# Residue substitutions in a 72-residue minibinder against a putative acyl-CoA thioesterase II

The target was a putative acyl-CoA thioesterase II from the *Pseudomonas syringae* group; the sequence studied may be one domain of it. The binder was a 72-residue minibinder. The binding labels rest on interface scores calculated from predicted structures, so poses and outcomes alike were computed, and none was measured.

Target sequence: MLGRAVQNGEVMTLIQGSFGAARESMIAVAAQPAPDLTPLEHCPELPFVSGLMPDYLRFMDVRWALGGMPYSNTPSPAIGGYVRFRDEQQARPLSEAYILALVDTWPPAILPHLNKPAPGSSLTWTIEFVQPQPALDTLQWCSYRAVIEHASDGYGHTAAALWSPEGELIAISRQTVTVFG

Starting binder sequence: MIDLDRPVRYRGLRLASATIEIDKSITGKFRVELSDGRTADVDLDPDSPPRRELRNLSPSYVIAALAAFLER

Backbone model:
Amino acid sequence: MLGRAVQNGEVMTLIQGSFGAARESMIAVAAQPAPDLTPLEHCPELPFVSGLMPDYLRFMDVRWALGGMPYSNTPSPAIGGYVRFRDEQQARPLSEAYILALVDTWPPAILPHLNKPAPGSSLTWTIEFVQPQPALDTLQWCSYRAVIEHASDGYGHTAAALWSPEGELIAISRQTVTVFG
Amino acid sequence: MIDLDRPVRYRGLRLASATIEIDKSITGKFRVELSDGRTADVDLDPDSPPRRELRNLSPSYVIAALAAFLER
Repeated sequence: MLGRAVQNGEVMTLIQGSFGAARESMIAVAAQPAPDLTPLEHCPELPFVSGLMPDYLRFMDVRWALGGMPYSNTPSPAIGGYVRFRDEQQARPLSEAYILALVDTWPPAILPHLNKPAPGSSLTWTIEFVQPQPALDTLQWCSYRAVIEHASDGYGHTAAALWSPEGELIAISRQTVTVFG
Repeated sequence: MIDLDRPVRYRGLRLASATIEIDKSITGKFRVELSDGRTADVDLDPDSPPRRELRNLSPSYVIAALAAFLER
């Protein structure tokens, strides 16, 4: 399935989705385990800073557990921590749309290598919804880790994953970004 | 109307993976177009929290919710 968002005759977003169904199988391989992160109660909150991050991030709750914060001049091979939606009025079922938002919440893993803010953009992003998906809601804490596989010449190449509160793998993400800094 | 709370399905099949290649910032009114010919008009309000409708969301949110439209 191909989808696009069009505004004033311009394609603003292009996505290709692939669909499937569960079936019995002889093949079973355990998922990569959730990372061993600093406990949630000891992790600093990533503050919302208007002008430095997309406006939708004010509705996200992020606790930093692994690696330096963005623009901290802290070279680290990875970033990670905990993420959920901020409590609004009620929990909602954690659909694929909300999982995409949880993954997309995290800044590029290369940003802690910078000592000041710099512009950047996503070139390509792929996400896999691990099957079977656990039944979760938007207020539960998921854990996240992104590993920098290589960065040079203004490019960053990362592999990331998202885990449920029980440590179940729920999403795998790959991204190529550019940073002008 | 797009409903973010609904699982993304197409003909009873679940969304297994997605690739996003164009990811420009969107505000205000835009049109969603699916390869099966279905369309929807959307108006993003940047001051509304994320809910069952597409509001104040990144473009990838918008596209993920496009597949929820297929189940209507």

In the starting pose, the binder's first strand (R14 to E21) paired with target residues L14 to G20 and with W125, I127 and F129. Its second strand, around R31 to S35, ran along target residues L2 to V6. Binder helix 1 faced the target's Y56 and F59, and helix 2 lay over T13, I15 and A97. Charged pairs framed the site: binder D5 with target R92, R14 with E96, K24 with E10, and E33 with R4. This design was the first reference, and each variant below was compared with the reference of its time.

## 1. P7V and I63L

The predicted outcome of P7V and I63L together for engagement of the target was no change, and the reference stayed as it was. Binder residue 7, in a loop, touched target S95 and E96 only lightly with either side chain. In helix 2, I63 had packed on target I15, whereas L63 packed on A97 and L100. One nonpolar contact was probably exchanged for others of similar worth.

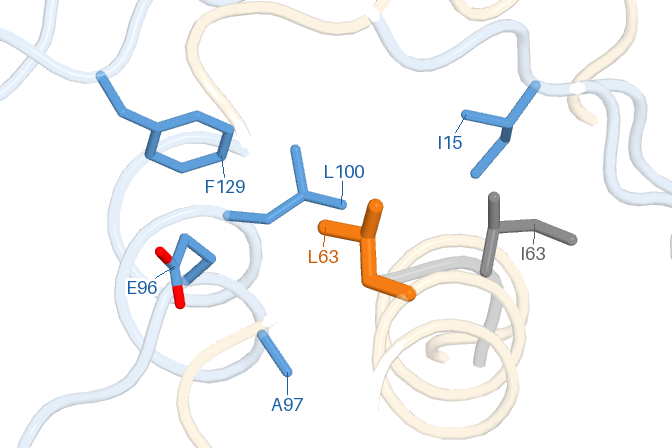
Close-up of I63L, with the old binder laid onto the new pose and target residues I15, E96, A97, L100 and F129 in blue; the old side chain is gray and the new one orange. The close-ups each come from a single predicted structure, whose polar contacts are dashed; the description keeps to bonds found in a majority of the models.

## 2. L13E

Binding with L13E was predicted to be flat, and the reference was kept. L13 sits in the loop before the binder's first strand, where it packed on target F19, G20 and A21. E13 still packed on F19 and G20 but lost A21. An acid has little to offer these nonpolar neighbors, and the contacts do not show why the exchange cost nothing.

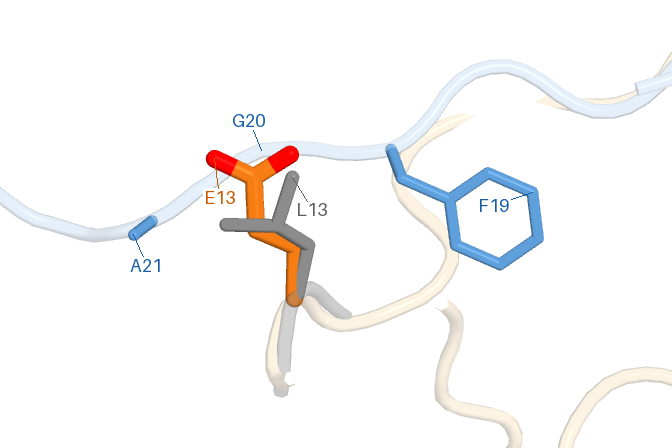
Close-up of L13E, with target residues F19, G20 and A21.

## 3. Y61S

The binder bearing Y61S was predicted to hold the target as well as the reference, which was not replaced. Y61, in helix 2, made only slight contact with target F85. The side chain of S61 instead formed a hydrogen bond to the backbone of A101. The small polar group probably made up for an aromatic ring that had been doing little.

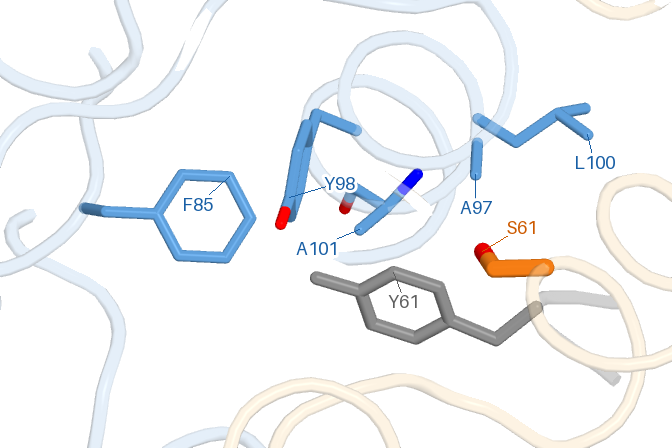
Close-up of Y61S, with target residues F85, A97, Y98, L100 and A101.

## 4. L15F and D47Q

As a variant of the reference, the pair L15F and D47Q was predicted to be an equally effective binder, so neither substitution was carried forward. L15, in the first strand, packed on target G17, F19, E96 and F129; F15 kept all but G17. Loop residue 47 had no steady target contact before or after. The salt bridge to target E96 passed from binder R14 to R9. An aromatic ring probably suits this largely nonpolar patch about as well as leucine does.

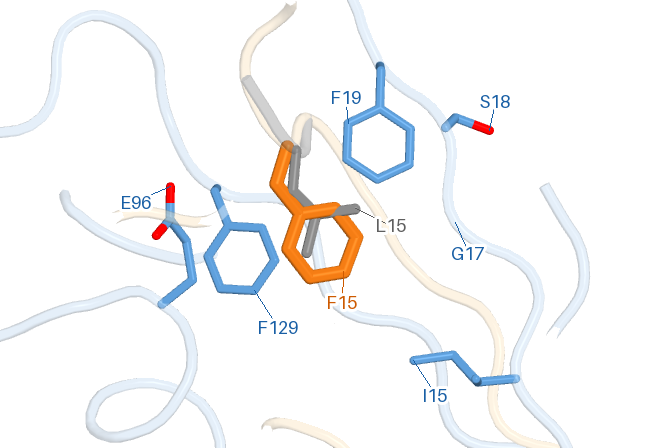
Close-up of L15F, with target residues I15, G17, S18, F19, E96 and F129.

## 5. E21I

The predicted outcome of E21I for engagement of the target was no change, and the reference remained. At the end of the first strand, residue 21 kept its backbone pairing with target L14, and the isoleucine side chain also packed on L14. Binder L57 gained Y56, while I22 next door lost V11 and M12. The nonpolar gain was probably offset by the neighbor's losses.

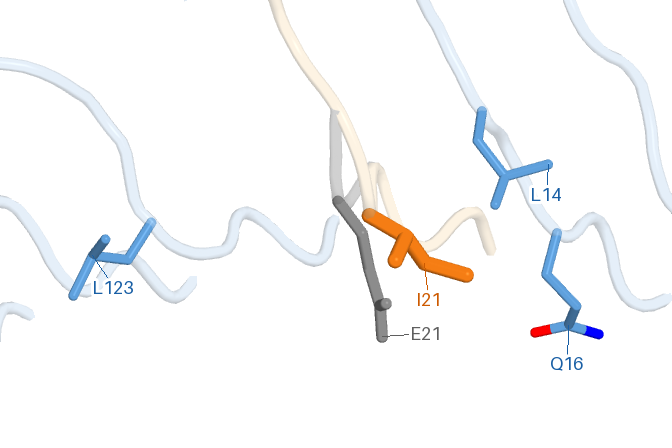
Close-up of E21I, with target residues L14, Q16 and L123.

## 6. R14N, I22Y and P50I

Binding with R14N, I22Y and P50I together was predicted to be flat, leaving the reference unchanged. N14 kept the backbone pairing with target G20 but exchanged the salt bridge with E96 for a hydrogen bond to Q131; binder R9 took up E96. Y22 held T13 and L14 and lost V11 and M12. In helix 1, residue 50 moved its packing from F59 to F85. Losses and replacements probably balanced, though the three effects cannot be separated.

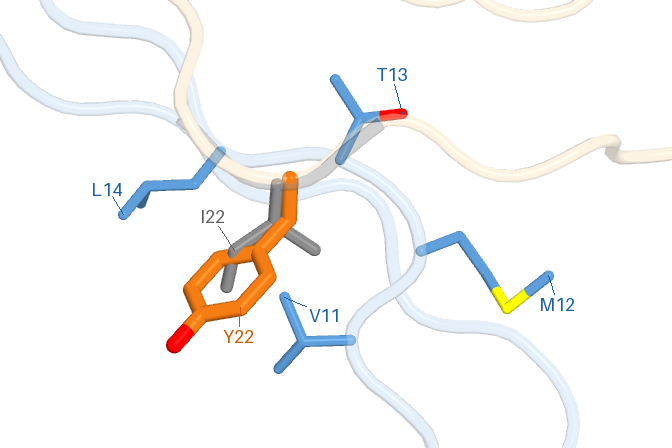
Close-up of I22Y, with target residues V11, M12, T13 and L14.

## 7. L13Y and P59V

The binder bearing L13Y and P59V was predicted to engage the target as well as the reference, and neither substitution was kept. Y13 packed on the same three target residues as L13: F19, G20 and A21. In helix 2, P59 had packed on T13, and V59 packed on L100 instead. Since tyrosine, like leucine, can offer a nonpolar face, similar packing at position 13 is unsurprising.

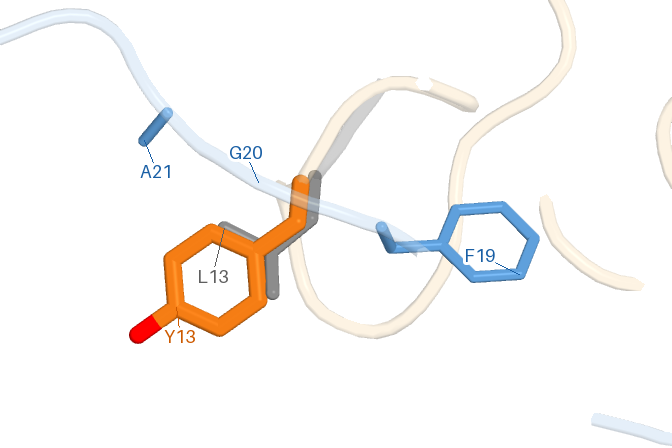
Close-up of L13Y, with target residues F19, G20 and A21.

## 8. L4P, I22R and E53A

As a variant of the reference, the combination of L4P, I22R and E53A was predicted to be a stronger binder, and it became the new reference. P4 kept its backbone hydrogen bond to target S95 and its packing on Y98. R22 gave up most of the contact I22 had made with V11, M12, T13 and L14, along with the backbone pairing to L14. In helix 1, E53 had lacked a steady contact, whereas A53 packed on F59 and F85. Elsewhere, binder I20 gained L100, E33 gained V6, and S48 formed a hydrogen bond to R92. A small nonpolar residue probably suits the two phenylalanines better than an acid, but this variant does not show which substitution brought the gain.

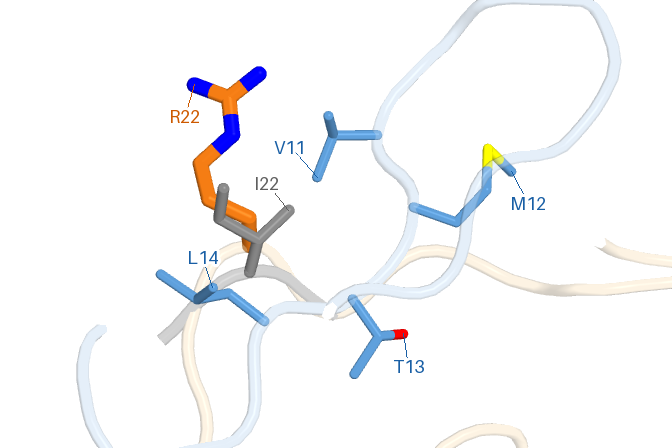
Close-up of I22R, with target residues V11, M12, T13 and L14.

## 9. A53Q

The predicted outcome of A53Q for engagement of the target was a loss, and A53 was retained. Q53 no longer packed on target F59 and F85 and touched only R92, lightly. Binder I20 also lost L100, S48 its hydrogen bond to R92, and P49 its packing on F59. With only one substitution made, the loss can be assigned to it: a polar side chain is probably a poor match for the aromatic pair.

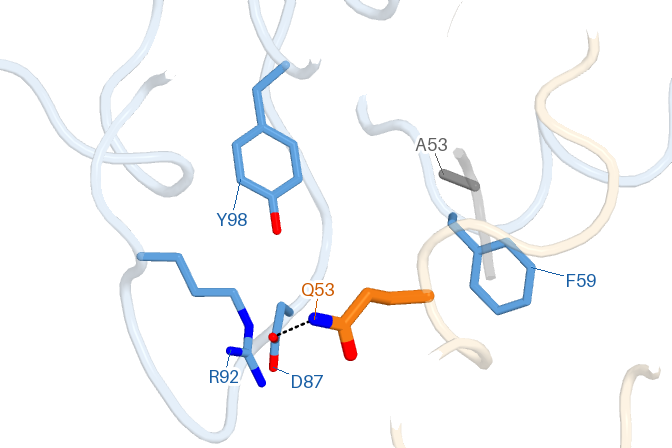
Close-up of A53Q, with the old binder laid onto the new pose and target residues F59, D87, R92 and Y98.

## 10. P50S and A53Q

Binding with P50S and A53Q together was predicted to be down, and the reference was kept. P50 had packed on target F85, D87, R92 and Y98, and A53 on F59 and F85; neither replacement made a steady contact. Binder L54 and R55 gained F59, while D5 lost P93 and I20 lost L100. Two small or polar side chains probably left the aromatic patch poorly covered. As A53Q alone had also been predicted worse, the share due to P50S remains unclear.

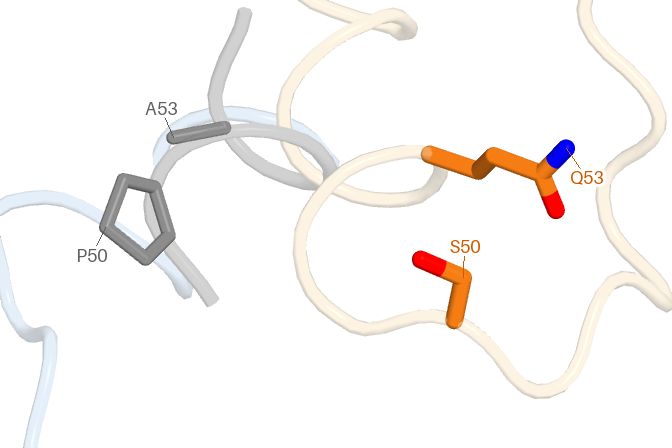
Close-up of P50S and A53Q, with the old binder laid onto the new pose; no target residue is close enough to be drawn.

## 11. P4H and L13M

The binder bearing P4H and L13M was predicted to hold the target less well than the reference, which stood. H4 preserved the backbone hydrogen bond to target S95 and the packing on Y98. M13 kept F19 and G20 but lost A21, a loss that had cost nothing with L13E. The other losses lay in and near helix 1, where S48 released R92, P49 released F59 and P50 released D87. The direct contacts do not explain the result, and the two substitutions were not separated.

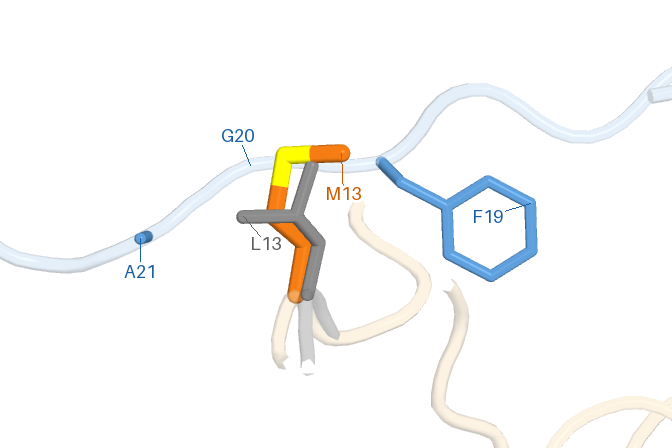
Close-up of L13M, with target residues F19, G20 and A21.

## 12. P59A and I63L

As a variant of the reference, the pair P59A and I63L was predicted to be a stronger binder, and both substitutions were carried forward. A59 packed on target W125, as P59 had. I63 had packed on I15, E96 and A97; L63 kept E96 and A97 and exchanged I15 for L100. Binder L66 took up I15, and V62 gained A5. The gain probably reflects broader nonpolar packing along helix 2. I63L had made no difference alongside P7V in the starting design, so its benefit may depend on P59A or on the earlier changes.

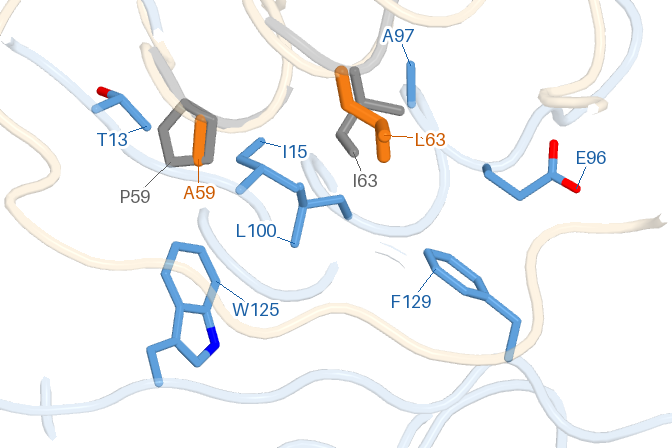
Close-up of I63L and P59A, with target residues T13, I15, E96, A97, L100, W125 and F129.

## 13. R22I, D23R and A53L

The predicted outcome of R22I, D23R and A53L for engagement of the target was a loss, and the reference was unchanged. I22 packed on target W125. R23 kept its backbone pairing with M12 and removed a like-charge approach to D104, but gave up W125. L53 held F85, gained Y98 and lost F59. Binder P49 also lost F59, and P50 lost F85 and Y98. The larger leucine may have disturbed the packing of helix 1, although three simultaneous substitutions leave the cause open.

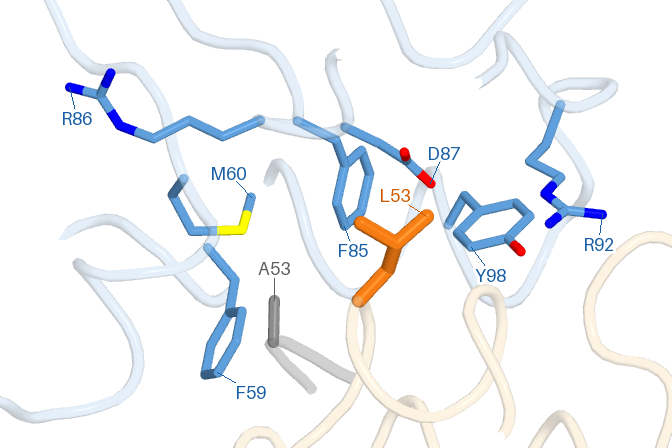
Close-up of A53L, with target residues F59, M60, F85, R86, D87, R92 and Y98.

## 14. S25D and L34H

Binding with S25D and L34H together was predicted to be down, and neither was adopted. Loop residue 25 brushed target Q7 and M12 in both cases. In the second strand, L34 had lain lightly against M1, L2 and G3, whereas H34 packed on M1. Farther off, binder P49 lost F59 and L63 lost A97, while L13 gained A21 and L66 gained G3. The local contacts do not account for the loss.

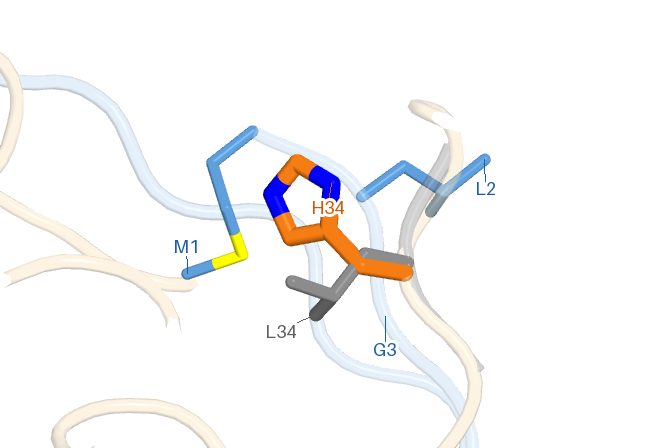
Close-up of L34H, with target residues M1, L2 and G3.

## 15. S60Y

The binder bearing S60Y was predicted to engage the target far worse than the reference, so S60 was retained. The side chain of S60, in helix 2, had formed a hydrogen bond to the backbone of target A101 and packed on that residue. Y60 packed on A97 instead. Binder T19 lost T126, A59 lost W125 and L63 lost E96. Tyrosine is much larger than serine and was probably too bulky for this close contact.

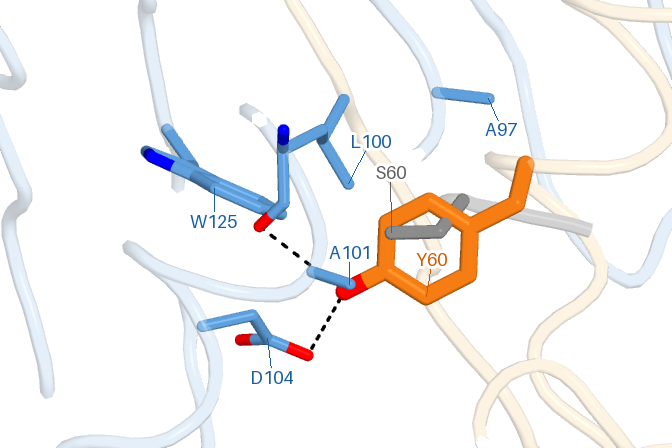
Close-up of S60Y, with target residues A97, L100, A101, D104 and W125.

## 16. I20M, D36E and V62F

As a variant of the reference, the combination of I20M, D36E and V62F was predicted to be a far weaker binder, and it was set aside. I20 had packed on target I15, L100 and W125 and paired with the backbone of W125; V62 had packed on A5, T13 and I15. Neither M20 nor F62 made a steady contact, and residue 36 touched M1 only lightly throughout. The binder also settled in a different pose. Changed side-chain size at two packed positions may have contributed, but no single substitution can be blamed.

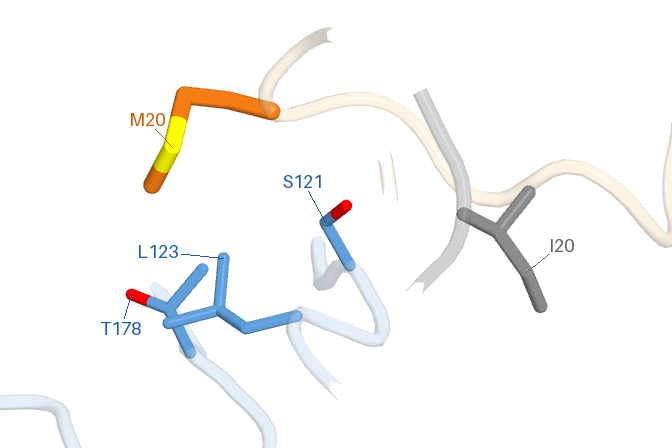
Close-up of I20M, with the old binder laid onto the new pose and target residues S121, L123 and T178.

## 17. I26L

The predicted outcome of I26L for engagement of the target was an improvement, and L26 entered the reference. I26, in the loop between the binder's strands, had packed on target M12 alone; L26 packed on A5, Q7 and M12. Binder T27 gained a hydrogen bond to Q7, while L57 lost D104 and V62 lost A5. Leucine is as nonpolar as isoleucine but differently branched, which probably let it reach more of this surface.

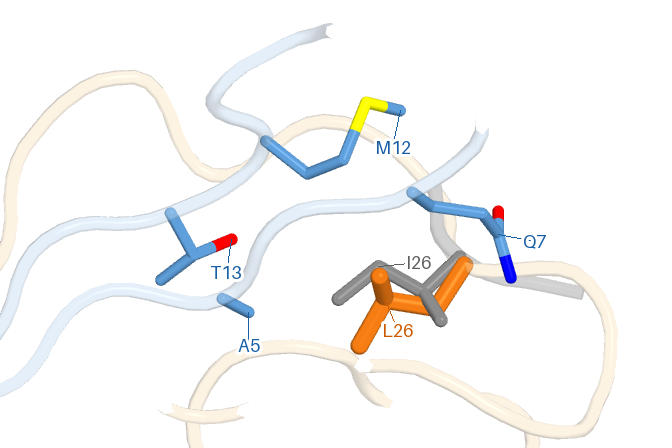
Close-up of I26L, with target residues A5, Q7, M12 and T13.

## 18. S35G and L54M

Binding with S35G and L54M together was predicted to be down, and the reference held. G35 kept the backbone pairing with target L2 but lost the side chain's hydrogen bond to the L2 backbone and its packing there. In helix 1, M54 packed on A97 and Y98 just as L54 had. Binder Y10 lost M1, R22 lost L14 and L26 lost A5, against gains by A53, L57 and S60. Glycine has no side chain to replace serine's contacts, a likely part of the loss, though L54M was not tested apart.

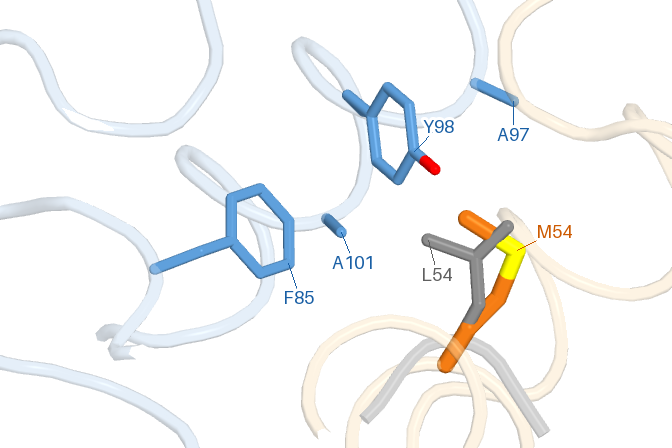
Close-up of L54M, with target residues F85, A97, Y98 and A101.

## The final design

The overall best was the reference established by I26L. It carried L4P, I22R, I26L, E53A, P59A and I63L, and was predicted to bind far better than the starting design.

Final binder sequence: MIDPDRPVRYRGLRLASATIERDKSLTGKFRVELSDGRTADVDLDPDSPPRRALRNLSASYVLAALAAFLER

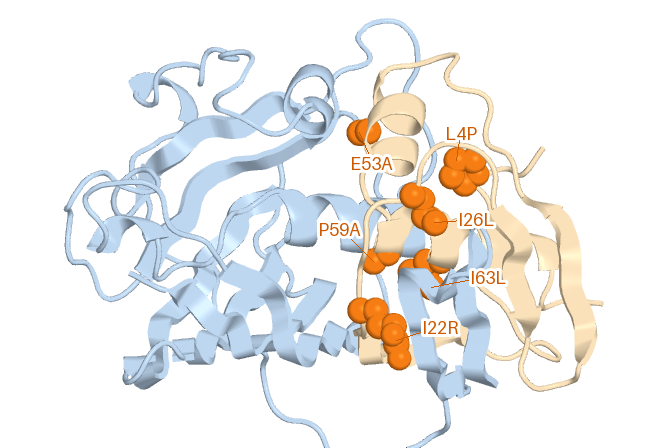
The whole final complex, with the target in pale blue, the binder in pale orange and the side chains that differ from the start as orange spheres.

## What this target wants from a binder

The predictions favor a small nonpolar residue at binder position 53, facing target F59 and F85. Alanine served there, and glutamine alone was worse; leucine also fell in a worse variant, but alongside two other changes. Proline at position 50 covers F85, D87, R92 and Y98 in the final pose. Its replacement by serine was tested only together with A53Q, so its own value is less certain.

In helix 2, position 60 calls for a small side chain able to hydrogen bond to the target backbone, as serine does; tyrosine should be avoided. Alanine at 59 and leucine at 63 were favored as a pair, against W125 and against E96, A97 and L100. Leucine at 26 is the clearest loop preference, covering A5, Q7 and M12.

Along the strands, isoleucine at 20 and valine at 62 fill nonpolar sites, and changing both, together with residue 36, was strongly disfavored. Serine at 35 adds side-chain contacts with L2 that glycine cannot. Position 13 appears tolerant: glutamate, and tyrosine in a pair, changed little, while methionine was worse only in company with P4H. Arginine at 22 and proline at 4 belong to a favored combination, but neither was tested alone.

The final pose also keeps the charged pairs D5 with R92, K24 with E10, and E33 with R4. None of these binder residues was varied, so keeping them is a sensible default rather than a tested rule.